Antibody Fv variants against a four helix bundle protein

The target is a four helix bundle protein from the Bacteroidota/Chlorobiota group: MHKVENLKIWTKSIALTKAVYLLIASLPKDEKFGLTSQIKRSAVSIPSNIAEGAGRNSNKEFKHFLSIANGSNYELHTQLLLLIELNLIHEEKVQPIIEQCIEIQKMNYVFQQKL

The starting Fv has a heavy chain (HC) and a light chain (LC), each numbered sequentially: VH: EVQLVESGGGLVQPGGSLRLSCAASGFDLGSHKMNWVRQAPGKGLEWVGEIKIRFRGGTTHYAESVKGRFTISRDDSKNSLYLQMNSLKTEDTAVYYCARLGRLPIDPNGEFYGVSPWGQGTTVTVSS VL: DIVMTQTPLSLSVTPGQPASISCKSSQSLVAGGDYIALNWVLQKPGQSPQRLIYEASKRASGVPDRFSGSGSGTDFTLKISRVEAEDVGVYYCMQNYDLYTFGQGTKLEIK

Predicted structure:
Amino acid sequence: MHKVENLKIWTKSIALTKAVYLLIASLPKDEKFGLTSQIKRSAVSIPSNIAEGAGRNSNKEFKHFLSIANGSNYELHTQLLLLIELNLIHEEKVQPIIEQCIEIQKMNYVFQQKL
Amino acid sequence: EVQLVESGGGLVQPGGSLRLSCAASGFDLGSHKMNWVRQAPGKGLEWVGEIKIRFRGGTTHYAESVKGRFTISRDDSKNSLYLQMNSLKTEDTAVYYCARLGRLPIDPNGEFYGVSPWGQGTTVTVSS
Amino acid sequence: DIVMTQTPLSLSVTPGQPASISCKSSQSLVAGGDYIALNWVLQKPGQSPQRLIYEASKRASGVPDRFSGSGSGTDFTLKISRVEAEDVGVYYCMQNYDLYTFGQGTKLEIK
């Protein structure tokens, strides 16, 4: 039985999502439909897929949803790099959030290997 | 606990080469932008160069004073950072620090936490 | 290259009195996302440097509240409201707008 509140990868992905929303609050309003929307979707998908996997009946299904969550994490990571490359947000403000992404990517991979 | 420990300093003649090492513990070095900073005797701090995180290709940048002579690299299997110094000059005499100069993480209350680690330094003396 | 200029370069202060250090950059340090790319670093005698202030005004963890930073654009100030013996050392401003550059340093001594 996998209780979501006991999963560090889930707890950290919630914190990551909050950090992402705070970060992009400074983006220009004309980015609302473009990059901002995609960043929000990718960020929310990480804890959502972890939680869905934890609610499934088998470790095989859990591993599948953890794989989807990590795919969304790599997507978010790339979108955060675009904030730097497009000069929308200074790298020192974005970099700590990228580091959170990487931490979760590694923890998720290790957790999948144990299932 | 987060820690950085430099080694490899010593006495070298002008035109010589030396490789400095920086061992990281308590964090994955490749997940953070890392820097070398030096301080000549009786002088101020001078930034030497950076290496970006692994995911950004480990791209390096250097101060003009060392460009073309110094090379920063990383070995993920040893969690270590290196500074290869070639064509050394007497002006390169300094204490060399490895440091994580990036912004600290912010907690949910918007406050910075943790430390931005610097090593204790290793001394390079370039003298005939 | 961004040039960082500190004044004064040396400061001798009676314990309990305030101290103020100025730092000027050759260009604005305000970057995308309202990020202010100015830091203050202290090197105590015989020790490695340590970060005191991020983003012009944000104290690092464990830094006493008698240290305060202010400024935006090109003009920045570090203030110590009541200097203590443990505050001796060399204070540097450092820009991280584009790569890194340190100011010349300000040596703080106790009278």

All structures and binding outcomes here are computed predictions rather than measurements.

1. LC G32, in CDR-L1, makes a backbone-to-backbone hydrogen bond with target H90. With LC G32I, would the binder hold on more firmly? Result: No, its predicted hold is about the same. Isoleucine keeps the bond and packs against target N87, L88, I89 and H90, so added contact alone seems insufficient. The starting design remains the parent sequence, the best so far.

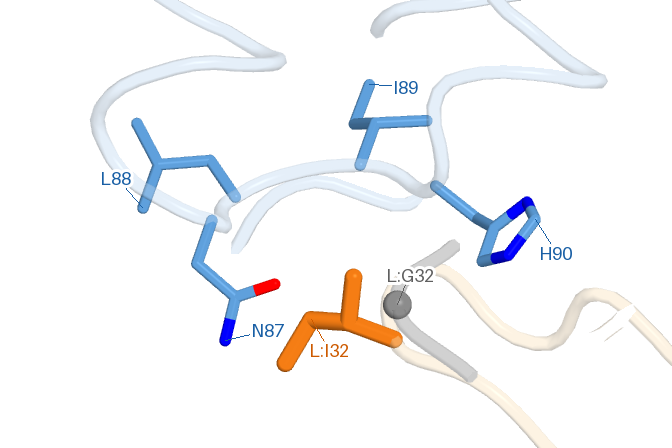
LC G32I beside target N87 to H90, with the old side chain gray, the new one orange and target residues blue. Dashes in these pictures mark polar contacts in a single prediction; the text goes by what most predictions agree on, which may be fewer bonds.

2. Near that glycine, LC Y35 rests against target H90 and E92. What would you expect from LC G32P with LC Y35F? Result: Expect much stronger binding; this design becomes the parent sequence. Proline keeps the bond to target H90 and contacts N87 to I89, while phenylalanine adds target K93 to the ring's contacts. Proline may stiffen the loop in a favorable shape, though this design alone cannot separate the replacements.

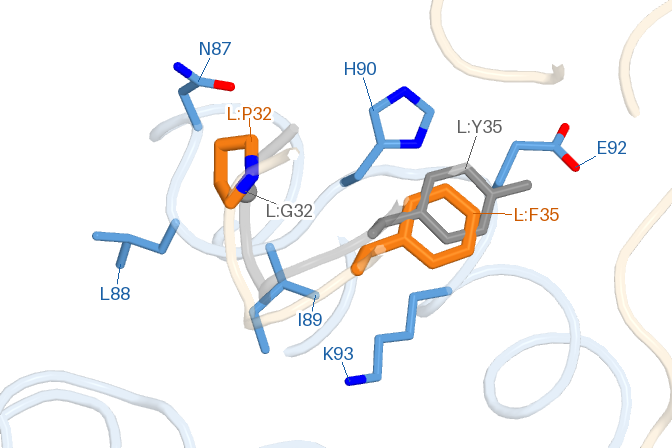
LC G32P and LC Y35F with target N87 to H90, E92 and K93.

3. LC F35 lies against target H90, E92 and K93. After LC F35Y restores the hydroxyl, how well does the design bind? Result: Probably about as well as the parent sequence, which stays. Tyrosine touches the same three residues. Since this design differs from the start only by LC G32P, the proline appears to supply most of the earlier gain.

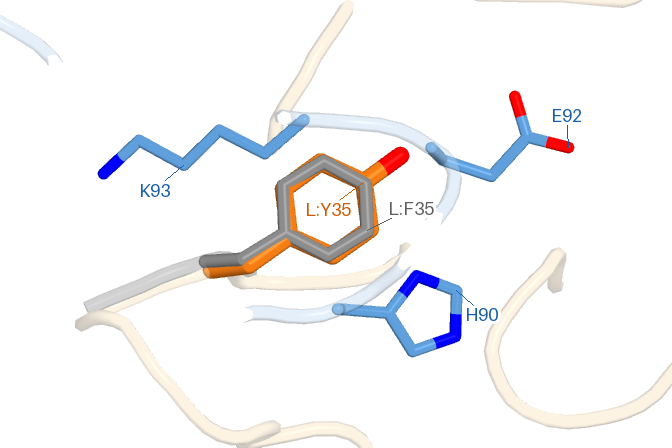
LC F35Y with target H90, E92 and K93.

4. HC I106, in CDR-H3, touches target A19 and has a backbone hydrogen bond with Q100. The LC G33 backbone bonds to target S26, L88 and K93. Would HC I106V with LC G33Q tighten the hold? Result: No, the predicted hold is weaker. Valine hardly reaches target A19. Glutamine bonds to target L23 and S26, but the bonds to L88 and K93 vanish, as does the packing of LC P32. Either replacement could be responsible.

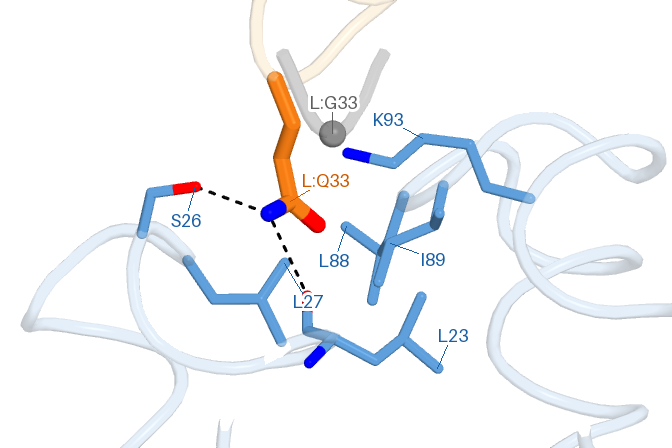
LC G33Q among target L23, S26, L27, L88, I89 and K93.

5. HC G110, in CDR-H3, grazes target K18 and L22, while LC G33 makes its three backbone bonds. What would you expect from HC G110H with LC G33K? Result: Expect weaker binding. Histidine meets target A15, but lysine only brushes the glycine's former partners. The lost bonds plausibly outweigh the new contact.

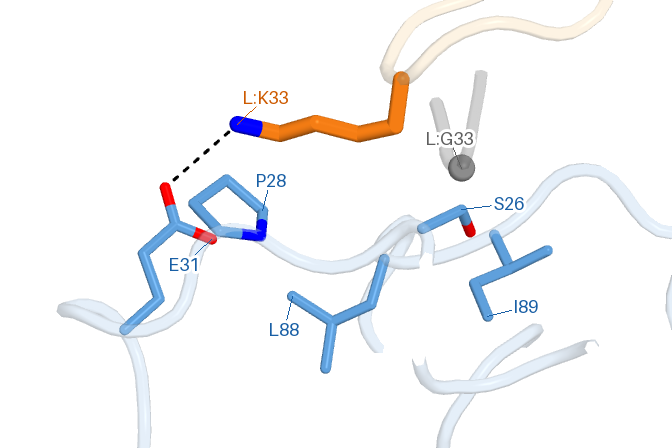
LC G33K near target S26, P28, E31, L88 and I89.

6. HC P108, in CDR-H3, touches target A15 and has a backbone bond with K18; LC F35 covers target H90, E92 and K93. After HC P108E and LC F35N, how well does the design bind? Result: Probably less well. Glutamate preserves the proline's contacts, whereas asparagine engages only target H90. Losing the broad aromatic face is the likelier cause, though it is not isolated.

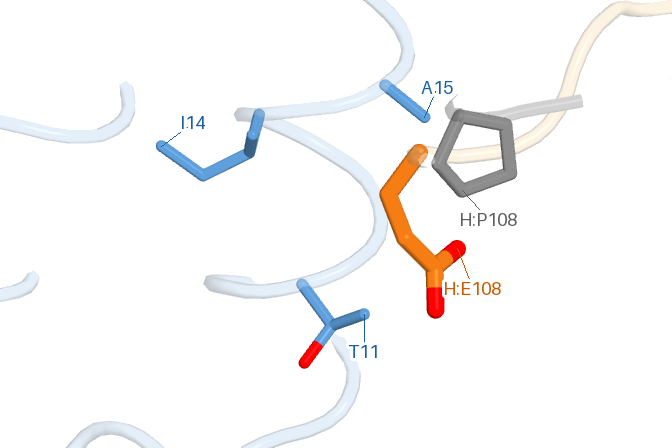
HC P108E near target T11, I14 and A15.

7. HC H32 in CDR-H1 hydrogen-bonds to target E99, LC D34 in CDR-L1 touches target S26, and LC N96 in CDR-L3 bonds to target E92. Would HC H32F, LC D34E and LC N96R give a firmer hold? Result: No, a far weaker one is predicted. Phenylalanine loses the hydrogen bond, glutamate still touches target S26, and arginine forms salt bridges with target E91 and E92. These contacts do not readily explain so large a drop.

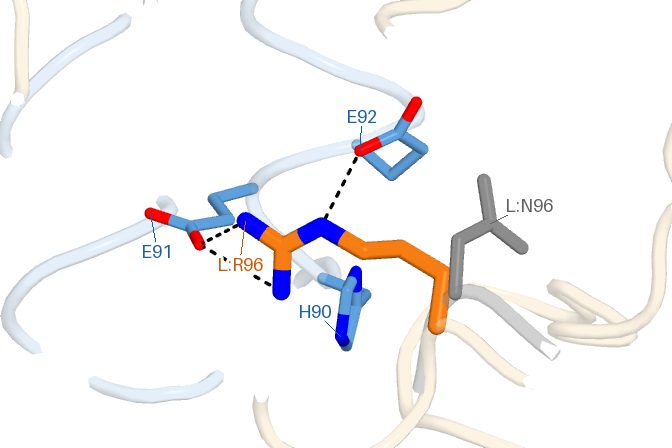
LC N96R with target H90, E91 and E92.

8. LC D34 leans on target S26. What would you expect from LC D34Q alone? Result: Expect roughly unchanged binding, and the parent sequence stays. Glutamine keeps that contact and adds a backbone bond with target K93, while HC R56 loses its salt bridge to target E85. The aspartate's charge seems dispensable.

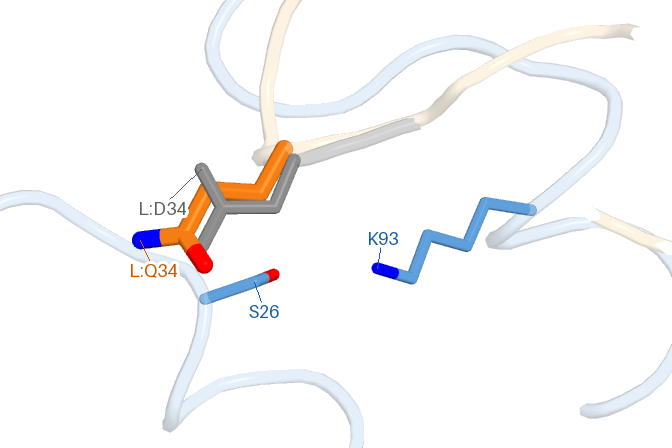
LC D34Q with target S26 and K93.

9. HC P108 contacts target A15 and K18, and LC G33 bonds to target S26, L88 and K93. After HC P108W and LC G33I, how well does the design bind? Result: Probably far less well. Tryptophan lies against target T11 and K12 instead. Isoleucine touches target S26 without the glycine's bonds, and LC P32 loses its packing. Bulk at either site may displace the loops.

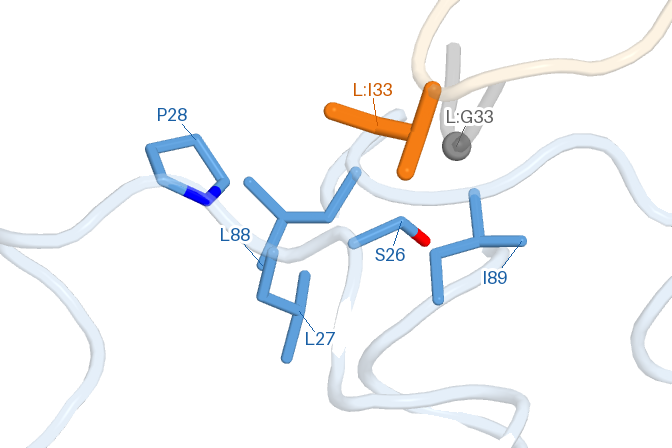
LC G33I near target S26, L27, P28, L88 and I89.

10. HC I106 contacts target A19 and Q100, and LC G33 sits against target S26, L88 and K93. With HC I106S and LC G33W, would the binder hold more firmly? Result: No, the predicted hold is much weaker. No reliable bound arrangement emerges, so contacts cannot tell us why. Tryptophan may simply not fit where glycine does.

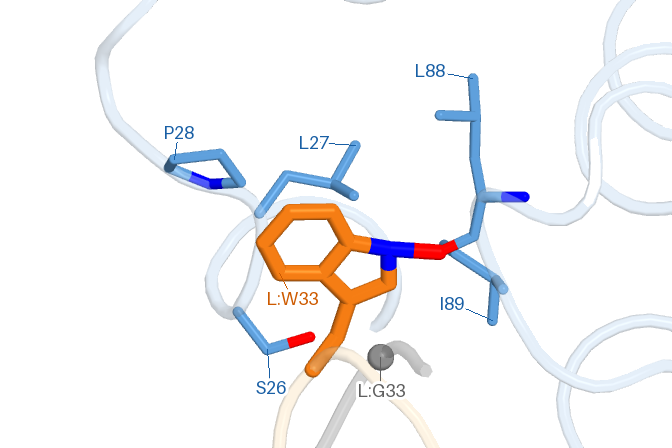
LC G33W with target S26, L27, P28, L88 and I89.

11. Consider LC G33 by itself, bonded to target S26, L88 and K93. What would you expect from LC G33Q alone? Result: Expect weaker binding. Glutamine bonds only to target S26, and LC P32 again loses its packing against target N87 to I89. Having no side chain probably lets glycine bring the loop close, which fits every replacement tried here.

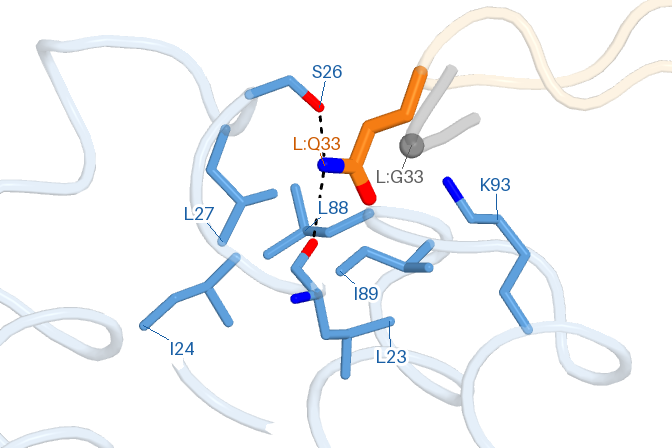
LC G33Q among target L23, I24, S26, L27, L88, I89 and K93.

12. The LC F35 ring spans target H90, E92 and K93. After LC F35E, how well does the design bind? Result: Probably much less well. The modelled complex is too uncertain for its contacts to be read. A reasonable inference is that glutamate both removes the ring's packing and repels target E92.

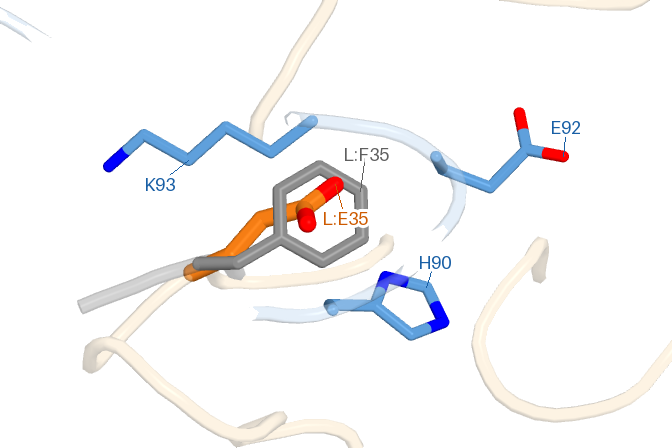
LC F35E with target H90, E92 and K93.

13. HC S31, in CDR-H1, hydrogen-bonds to target K106. Would HC S31D make the hold firmer? Result: Yes, it is predicted to be firmer, and this design becomes the parent sequence. Aspartate forms a salt bridge with target K106 and packs against I102, although HC P108 loses its bond with target K18. Pairing opposite charges likely explains the gain.

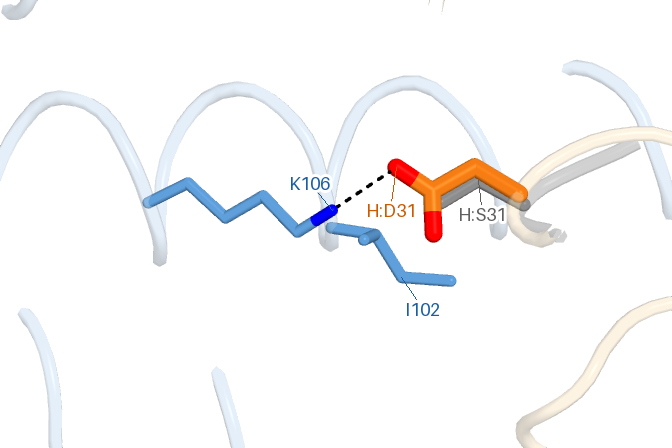
HC S31D with target I102 and K106.

14. In CDR-H3, HC R103 only skims target E92, K93, P96 and E99; HC P105 brushes target P96, E99 and Q100; and HC P108 now scarcely reaches target A15. What would you expect from HC R103A, P105E and P108E together? Result: Expect stronger binding; this design becomes the parent sequence. The new residues make little or no contact, but HC R100 gains a salt bridge with target E99 and HC L104 settles against target P96. The loop may seat better, though no single replacement can take the credit.

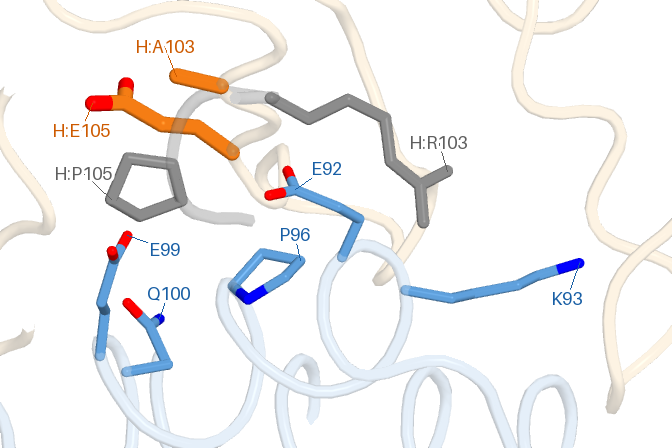
HC R103A and P105E near target E92, K93, P96, E99 and Q100.

Design 14 is the best overall and is predicted to bind far better than the start. It carries LC G32P and Y35F with HC S31D, R103A, P105E and P108E: VH: EVQLVESGGGLVQPGGSLRLSCAASGFDLGDHKMNWVRQAPGKGLEWVGEIKIRFRGGTTHYAESVKGRFTISRDDSKNSLYLQMNSLKTEDTAVYYCARLGALEIDENGEFYGVSPWGQGTTVTVSS VL: DIVMTQTPLSLSVTPGQPASISCKSSQSLVAPGDFIALNWVLQKPGQSPQRLIYEASKRASGVPDRFSGSGSGTDFTLKISRVEAEDVGVYYCMQNYDLYTFGQGTKLEIK

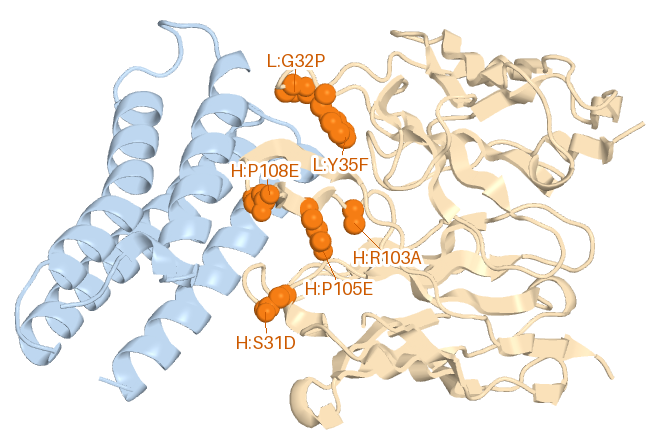
The final complex, with the target pale blue, the binder pale orange and side chains that differ from the start as orange spheres.

What does this target want from a binder? In CDR-L1, the predictions favor proline at LC 32 against target N87 to H90, glycine at LC 33, and phenylalanine or tyrosine at LC 35 over target H90, E92 and K93.

They also favor complementary charges. Acidic HC D28 and D31 meet target K106, while basic HC K33, K52, R56 and R100 engage the target glutamates E85, E91, E92 and E99. Hydrophobic side chains complete the modelled interface, with HC F55 on target H77 and L81, and HC L104, I106 and F112 around target P96. Among these HC residues, only D31 is tested by a single replacement.

The predictions argue against adding bulk at LC 33, trading the LC 35 ring for a small polar or acidic side chain, and assuming that extra contacts or salt bridges must improve a design.